# Fitting a minibinder to a Methanobrevibacter RNA-binding protein

An arginine reaches out from one strand of the target, offering a positive charge, hydrogen-bond donors and a long stem for other side chains to lean against. Around it lie aromatic rings, lysines and several loops. This site belongs to an RNA-binding protein from Methanobrevibacter, possibly one domain of it, and its partner here is a 69-residue minibinder.

Target sequence: MIHNIRYRIFVYENEDETVIIDSLCNILPTAKPDKEIAEGLTGNPITIISGKITKKRESKDFVAKLLASEDLDKDKFSKDLDKKMDKNGNLFLRLSKEAALEEKLKIVDSGDSIHLKIKIAAFPAKKEIAIPIAKELFEC

Starting binder: QEEKELKELLKQLKDLVKTSKKKDEAYFKKAKELLKKANELYNIIISNWGYLGEISQYEYIIKRQEEQQ

Predicted structure:
């Protein structure tokens, strides 16, 4: 029911890259991220950690972890599902970096986060087709 | 339309961070207000990680400045 999960996380100058990669791996244990160093808005370097999960088993494991999370507000997630999906059937989630370090999956709408773009397996790839698939997948 | 408003908010945030000489309580209150509105608009238009990256960096900048108070 998922084609892929794309992820992105920023490592700021005063953060430990190893700690931040650990937070990503707590959420996506099979992640093998690419690393890019870019100039941030202040001129200081930031490291952009990014990649893609394409295997169905890995996507299933992520969904199971999210649904089992004590920090998931299921009512809010279900209510927000339509708003967090684009016209091509990509579901966008932000997970707390701090919670991820504690192996907790907490969806946030602001603050420092792991960025996820989840392509729902809709045929054709349209939002109105993807929404019911995502609702079944996430038990909404 | 929300994208145009988000761009304007991010410009205001950039100008605030760049030109304010005094990082006092009023500065942080304004910066946090702009960031709150920017996040609300991003969560409506959601389809561009570019804006999320910019918002995230300003959230870090403001947090760091406040911690150094």
């Amino acid at each position: 029911m998922i084609h892929n999960i794309r992820y992105r996380i920023f490592v700021y100058e005063n953060e430990d890259e190893t700690v931040i990669i650990d937070s990503l791996c707590n959420i996506l244990p099979t992640a093998k991220p690419d690393k890019e160093i870019a100039e941030g808005l202040t001129g200081n370097p930031i490291t952009i950690i990014s990649g893609k999960i394409t295997k169905k088993r890995e996507s299933k494991d992520f969904v199971a972890k999210l649904l089992a999370s004590e920090d998931l507000d299921k009512d809010k997630f279900s209510k927000d599902l339509d708003k967090k999906m684009d016209k091509n059937g990509n579901l966008f989630l932000r997970l707390s970096k701090e919670a991820a370090l504690e192996e907790k999956l907490k969806i946030v709408d602001s603050g420092d986060s792991i960025h996820l773009k989840i392509k729902i397996a809709a045929f054709p790839a349209k939002k109105e087709i993807a929404i019911p698939i995502a609702k079944e997948l996430f038990e909404c | 339309q929300e994208e145009k408003e988000l761009k304007e908010l991010l410009k205001q945030l950039k100008d605030l961070v760049k030109t304010s000489k005094k990082k006092d309580e009023a500065y942080f209150k304004k910066a946090k207000e702009l960031l709150k509105k920017a996040n609300e608009l991003y969560n409506i238009i959601i389809s561009n990680w570019g804006y999320l990256g910019e918002i995230s960096q300003y959230e870090y900048i403001i947090k760091r400045q406040e911690e150094q108070q």

The structures and effects below come from a structural model and are plausible predictions that no experiment has checked. Every replacement is made in the binder, and each mutant is compared with the parent sequence, the best design up to that point.

## The binder's loop and its neighbours

Q: Would the binder bind better or worse with proline in place of Ile46?

A: Much better, the model predicts. This position lies in the loop between binder helices 2 and 3. Isoleucine rests against the target's Lys84 and Phe92; proline keeps those contacts and adds Lys83. Binder Asn43 also gains a hydrogen bond to the target's Arg94. Proline restricts the backbone, so it may hold the loop in a shape that positions Asn43 well. This mutant becomes the parent sequence.

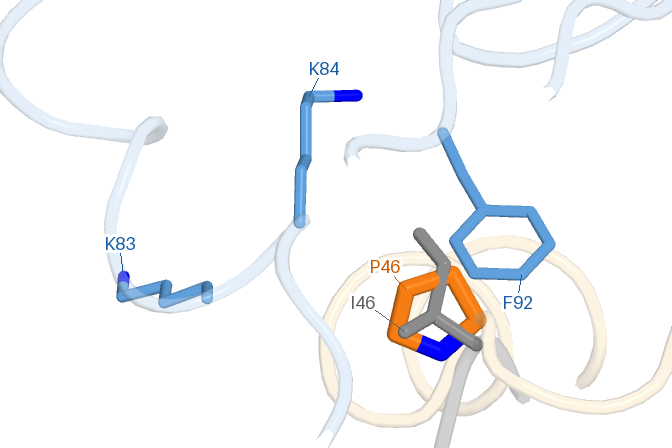
Proline in place of Ile46 beside target Lys83, Lys84 and Phe92, with the old side chain gray, the new one orange and target residues blue. In every panel, a dashed line is a polar contact in that particular model; some don't hold up in repeat predictions, and the text doesn't count them.

Q: Is the mutant with phenylalanine in place of Pro46 and alanine in place of Leu52 a stronger binder?

A: No, it is predicted to be far weaker. Phenylalanine touches the same target residues as proline, but binder Asn43 loses its bond to the target's Arg94. In helix 3, Leu52 lies against the target's Arg94 and His115, whereas alanine only grazes Arg8 and His115. A looser loop and lost packing could both contribute.

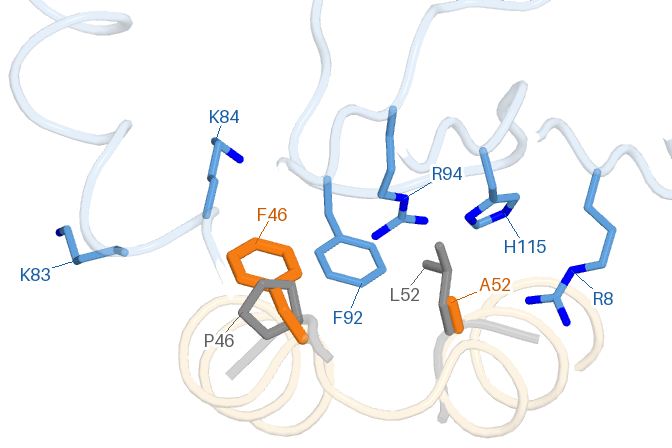
Phenylalanine in place of Pro46 and alanine in place of Leu52, with target Arg8, Lys83, Lys84, Phe92, Arg94 and His115.

Q: Do glutamate in place of Leu52 and aspartate in place of Glu59 help or hurt binding?

A: They hurt, according to the prediction. Glu52 forms a salt bridge with the target's Arg8 and touches Phe10 and His115, but leaves Arg94. The shorter Asp59 loses the hydrogen bond to the backbone of target Gly111. Binder Tyr42 gains contacts, while Pro46 and Trp49 give some up. A new salt bridge does not guarantee a better interface.

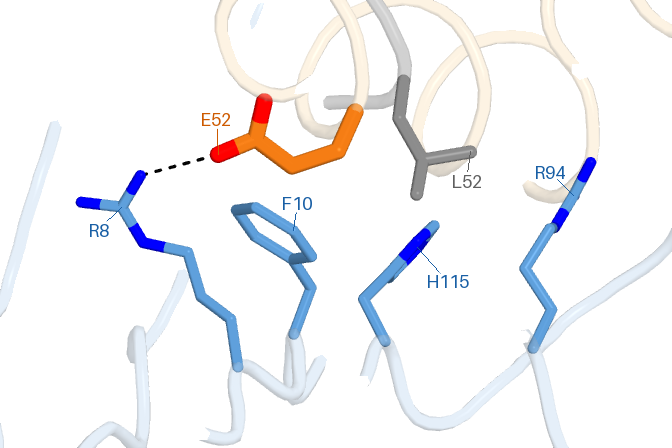
Glutamate in place of Leu52, with target Arg8, Phe10, Arg94 and His115.

Q: Lysine in place of Glu25, with isoleucine in place of Pro46: gain, loss or wash?

A: A large predicted loss. Position 25, in helix 2, makes no lasting target contact with either side chain. Isoleucine extends the loop's contacts to the target's Met85 and Asp86, yet binder Asn43 again loses its bond to target Arg94. Since this reverses the earlier proline replacement, the loop is the likelier cause.

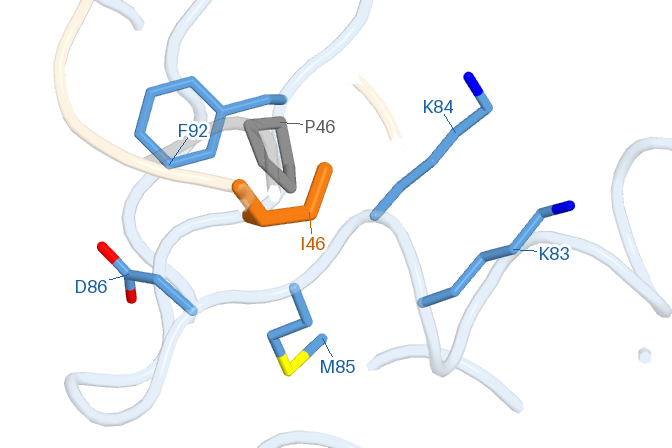
Isoleucine in place of Pro46, with target Lys83, Lys84, Met85, Asp86 and Phe92.

## Around the target's Arg94 and Gly111

Q: With threonine in place of Asn39 and serine in place of Asn43, should we expect improvement?

A: No, expect a decline. Both asparagines sit in helix 2 and hydrogen-bond to the target's Arg94, and Asn43 also bonds to the backbone of target Asp109. The shorter replacements only brush the target. Binder Ser56 and Glu59 take up interactions with that arginine, apparently without making up the difference.

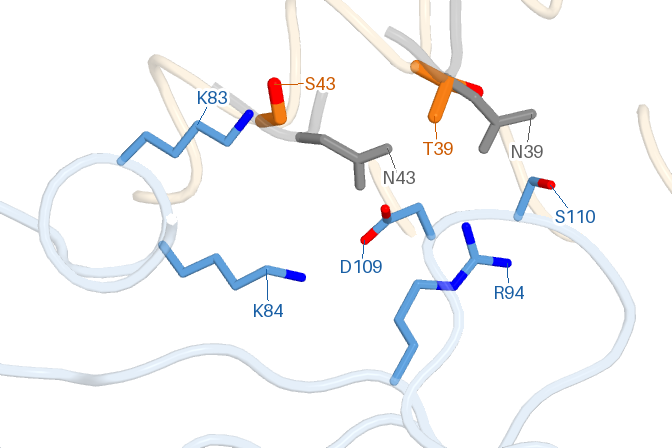
Threonine in place of Asn39 and serine in place of Asn43, with target Lys83, Lys84, Arg94, Asp109 and Ser110.

Q: If we put alanine in place of Leu52 and arginine in place of Glu59, do we lose affinity?

A: Yes, predicted affinity falls sharply. Alanine again gives up leucine's snug contact with the target's Arg94 and His115. Arg59 touches the target's Gly111 and Asp112 but lacks glutamate's backbone hydrogen bond, and it brings positive charge near Arg94. Either replacement could be responsible.

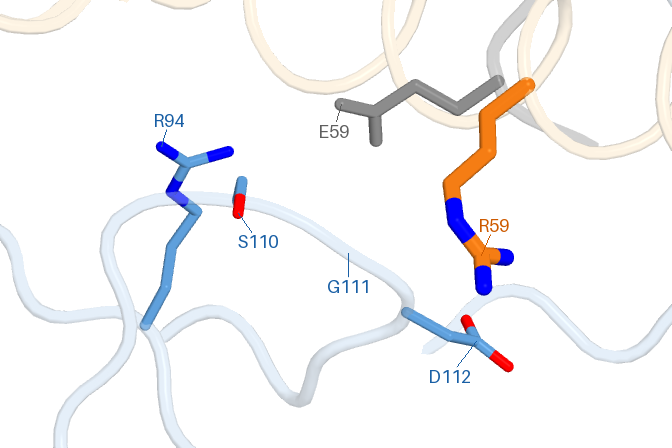
Arginine in place of Glu59, with target Arg94, Ser110, Gly111 and Asp112.

Q: Would binding be better or worse with glutamine in place of Ser56?

A: Neither; the model expects it to be similar. This helix 3 position keeps its backbone hydrogen bond to the target's Tyr12. Glutamine leaves target Phe10 and forms hydrogen bonds with Asp112, Ser113 and His115. Such bonds replace bonds to water, which may explain the lack of net benefit. The parent sequence keeps serine.

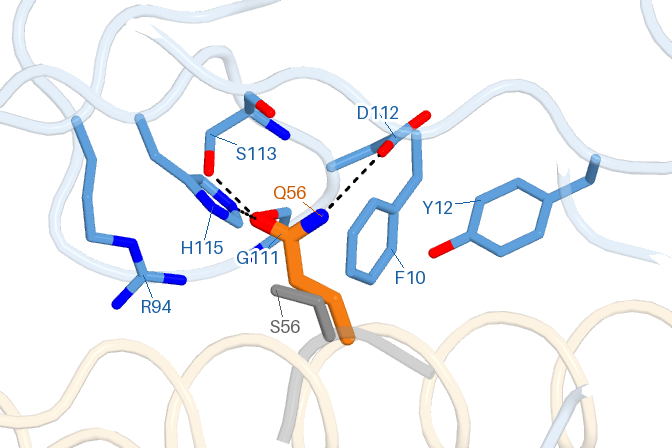
Glutamine in place of Ser56, with target Phe10, Tyr12, Asp112, Ser113 and His115.

Q: Does threonine in place of Ser56, with tyrosine in place of Glu59, make a stronger binder?

A: No, it is modelled to bind about as well. Threonine keeps contact with the target's Phe10 and bonds to His115, but loses the backbone bond to Tyr12. Tyrosine lies against target Ser110 and Gly111 without glutamate's hydrogen bond. Gains and losses may cancel, and neither replacement is carried forward.

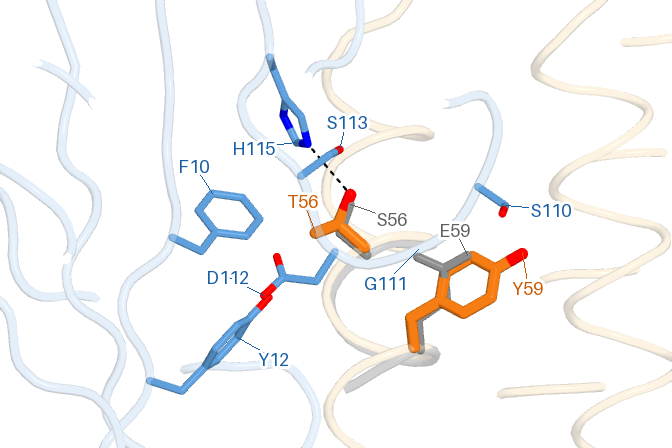
Threonine in place of Ser56 and tyrosine in place of Glu59, with target Phe10, Tyr12, Ser110, Gly111 and His115.

## Along the binder's third helix

Q: Does alanine in place of Gln68 help or hurt binding?

A: Neither, by the prediction. At the far end of helix 3, neither side chain stays in touch with the target, so there is little to gain or lose. Glutamine remains.

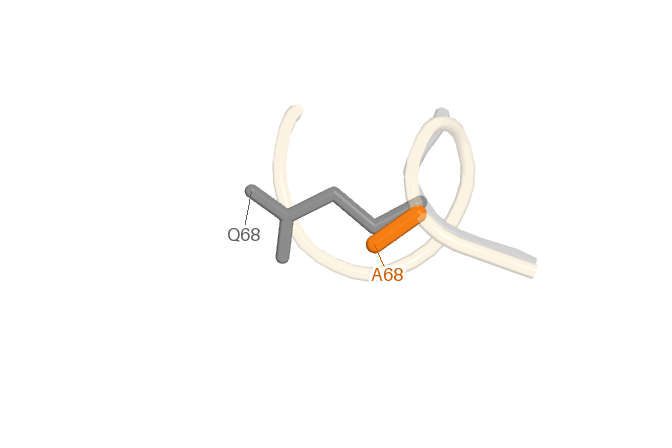
Alanine in place of Gln68, with no target residue near enough to draw.

Q: Is tyrosine in place of Ile44, with leucine in place of Ser56, a gain, a loss or a wash?

A: A predicted loss. Ile44, in helix 2, grazes the target's Lys83, while tyrosine finds no steady partner. Leu56 keeps the backbone bond to target Tyr12 and trades Phe10 for His115. Binder Asn39 and Asn43 both lose their bonds to target Arg94, a plausible cause that cannot be pinned on either replacement.

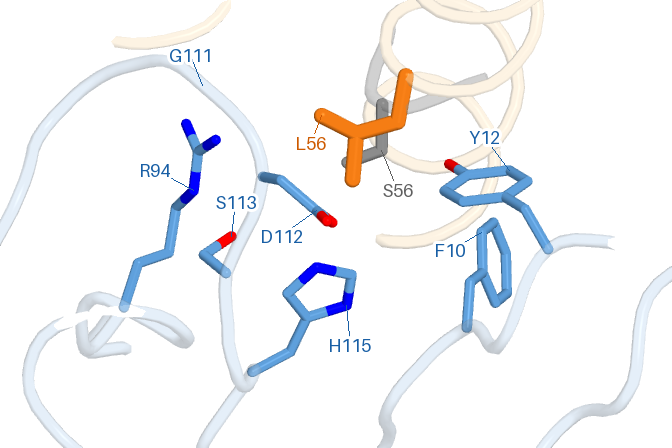
Leucine in place of Ser56, with target Phe10, Tyr12, Arg94 and His115.

Q: Should we expect improvement from phenylalanine in place of Gly53 and histidine in place of Tyr60?

A: No, expect no meaningful change. Glycine has little contact, while phenylalanine reaches the target's Phe10, Ile46 and Ile48; binder Q57's contact with Phe10 disappears, however. Histidine stays against target Tyr12 and moves its hydrogen bond from Asn14 to Glu13. This looks like an even exchange, and the parent sequence stands.

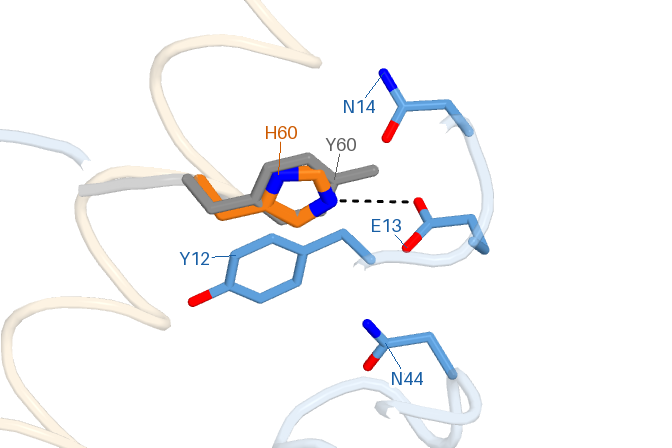
Histidine in place of Tyr60, with target Tyr12, Glu13, Asn14 and Asn44.

Q: Do we lose affinity with glutamine in place of Glu59?

A: Yes, computed affinity falls. Both side chains touch the target's Gly111 and bond to its backbone, so the contacts do not explain it. Glutamate's charge may help near target Arg94, although the mutant pairing Tyr59 with Thr56 did without it.

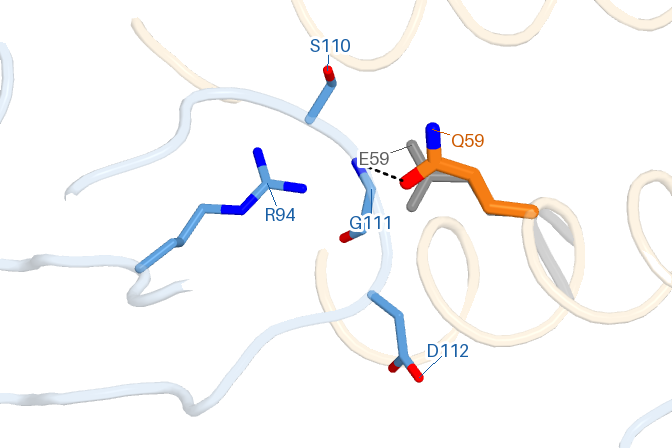
Glutamine in place of Glu59, with target Arg94, Ser110, Gly111 and Asp112.

## Facing the target's strands

Q: Would the binder bind better or worse with serine in place of Asn43 alone?

A: Worse, the model suggests. Asparagine's amide can both accept and donate hydrogen bonds, and here it links the target's Arg94 to the backbone of Asp109. Serine makes neither bond and only skims target Lys83 and Lys84, probably because it is too short. This mutant shows that Asn43 matters in its own right.

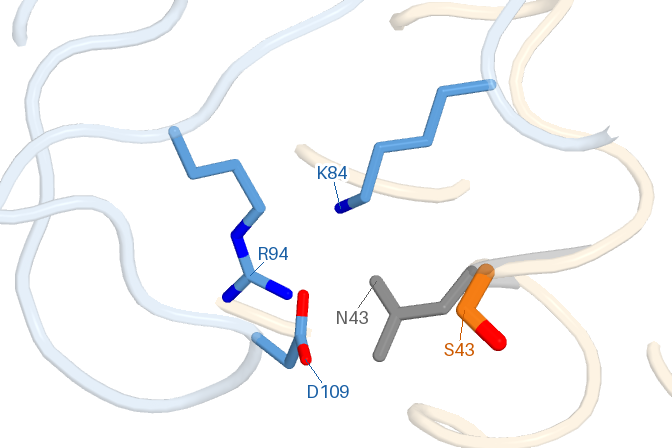
Serine in place of Asn43, with target Lys84, Arg94 and Asp109.

Q: Is the mutant with glutamate in place of Leu52 and aspartate in place of Tyr60 a stronger binder?

A: No, it is predicted to be much weaker. The model cannot place it reliably on the target, so its contacts are unknown. It removes both the leucine beside target Arg94 and His115 and the ring beside target Tyr12 and Asn14. Charged side chains, which are costly to bury, may be poor substitutes.

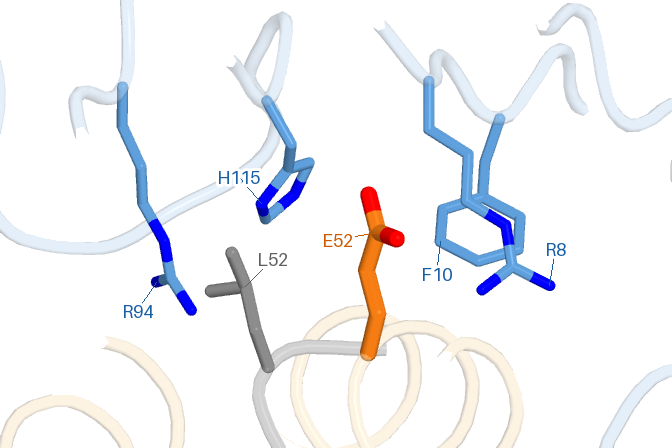
Glutamate in place of Leu52, with target Arg8, Phe10, Arg94 and His115.

Q: Do leucine in place of Asn39 and arginine in place of Leu52 help or hurt binding?

A: They hurt badly in the prediction, and again no trustworthy binding arrangement emerges. Leucine cannot make asparagine's hydrogen bond to the target's Arg94, and Arg52 would put positive charge near both that residue and target Arg8. These explanations rest on chemistry alone.

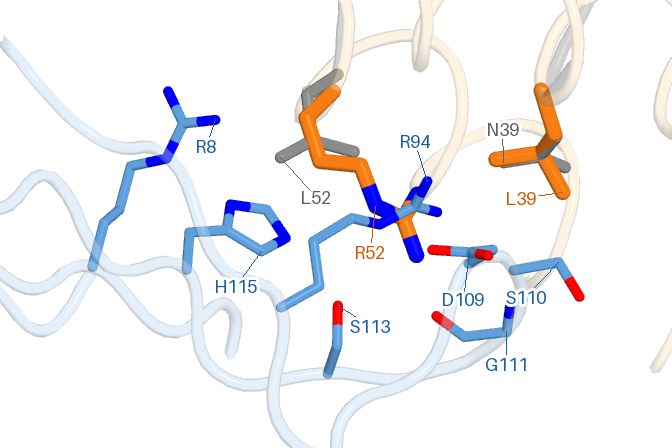
Leucine in place of Asn39 and arginine in place of Leu52, laid onto the parent's pose, with target Arg8, Arg94, Asp109, Ser110 and His115.

## The loop and the helix that follows

Q: Lysine in place of Pro46: gain, loss or wash?

A: A large loss is predicted. Lysine keeps proline's partners, adds the target's Met85 and bonds to the backbone of Lys83. But binder Asn43 loses its hold on both target Arg94 and Asp109. As with isoleucine and phenylalanine, its bond to the arginine is missing, which supports the idea that proline sets the local shape.

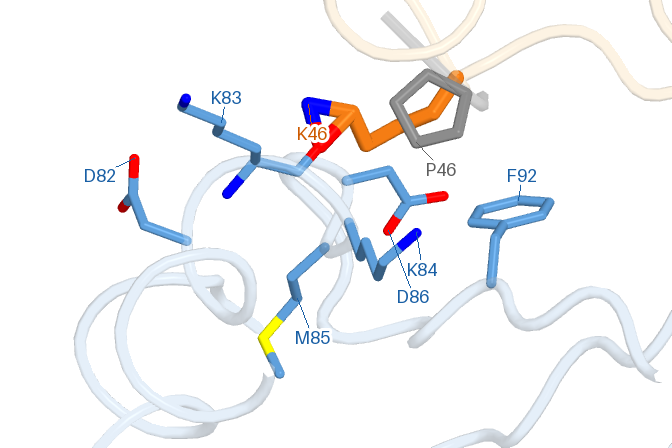
Lysine in place of Pro46, with target Lys83, Lys84, Met85, Asp86 and Phe92.

Q: If we introduce glycine in place of Ser47 and leucine in place of Glu54, should the binder improve?

A: Yes, improvement is expected. In the loop, serine grazes the target's Asp86 and Phe92, and glycine only Phe92. In helix 3, leucine settles against target Leu41, which glutamate hardly reaches, and binder Ile61 joins it. Hydrophobic packing may explain the gain, though glycine could also ease the turn. Both replacements enter the parent sequence.

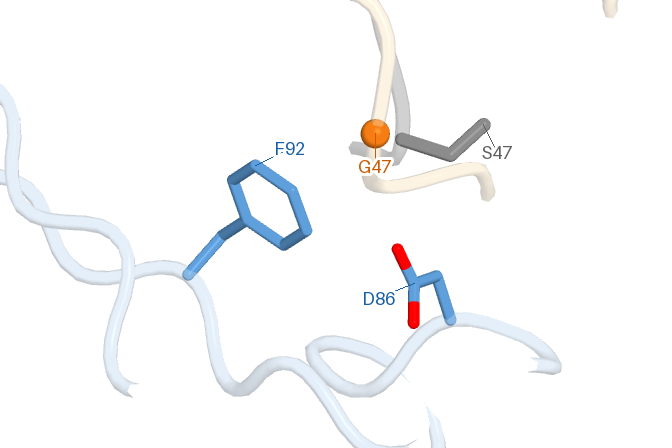
Glycine in place of Ser47, with target Asp86 and Phe92.

Q: In this new parent sequence, does glutamine in place of Ser56 cost affinity?

A: No, predicted affinity is kept. Glutamine retains the backbone bond to the target's Tyr12 and bonds to Ser113 and His115, while both it and binder Gln57 lose touch with target Phe10. The exchange again seems even, so serine stays.

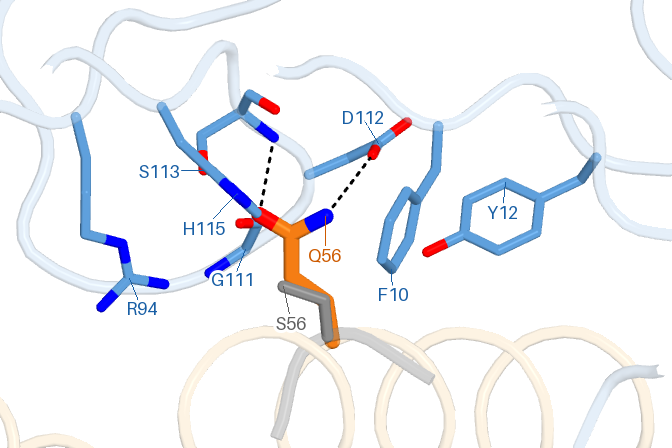
Glutamine in place of Ser56, with target Phe10, Tyr12, Ser113 and His115.

## The whole interface

The best design carries proline in place of Ile46, glycine in place of Ser47 and leucine in place of Glu54. It is predicted to bind far better than the starting binder, and its interface is modelled with confidence.

Final binder: QEEKELKELLKQLKDLVKTSKKKDEAYFKKAKELLKKANELYNIIPGNWGYLGLISQYEYIIKRQEEQQ

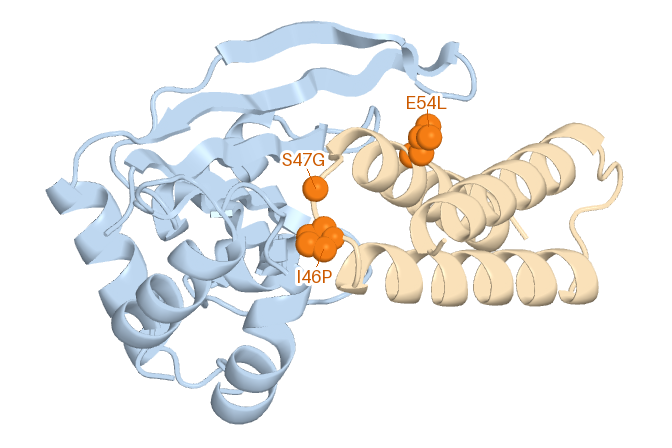
The final complex, with the target pale blue, the binder pale orange and side chains that differ from the start as orange spheres.

The predictions favor proline at binder position 46, against the target's Lys83, Lys84 and Phe92, and asparagine at 43, linking target Arg94 and Asp109. They also favor keeping Asn39 and Leu52 beside that arginine, although those two were only replaced in combination. Binder Trp49 spans the target's strands from Arg6 and Arg8 to Phe92 and Lys117; it appears central but was never varied.

Along helix 3, the predictions favor hydrophobic cover for the target's Leu41, with Leu54 (paired with Gly47 in the loop) joining Gln57, Tyr58 and Ile61. Glutamate is preferred to glutamine at binder position 59, and an aromatic ring at 60 seems to suit target Tyr12. Position 56 tolerates the polar side chains tried, and position 68 appears to matter little.

The predictions argue against replacing Pro46, shortening Asn43, or making position 52 small or charged. Added contacts are a poor bargain when they come at the cost of the hydrogen bonds around the target's Arg94.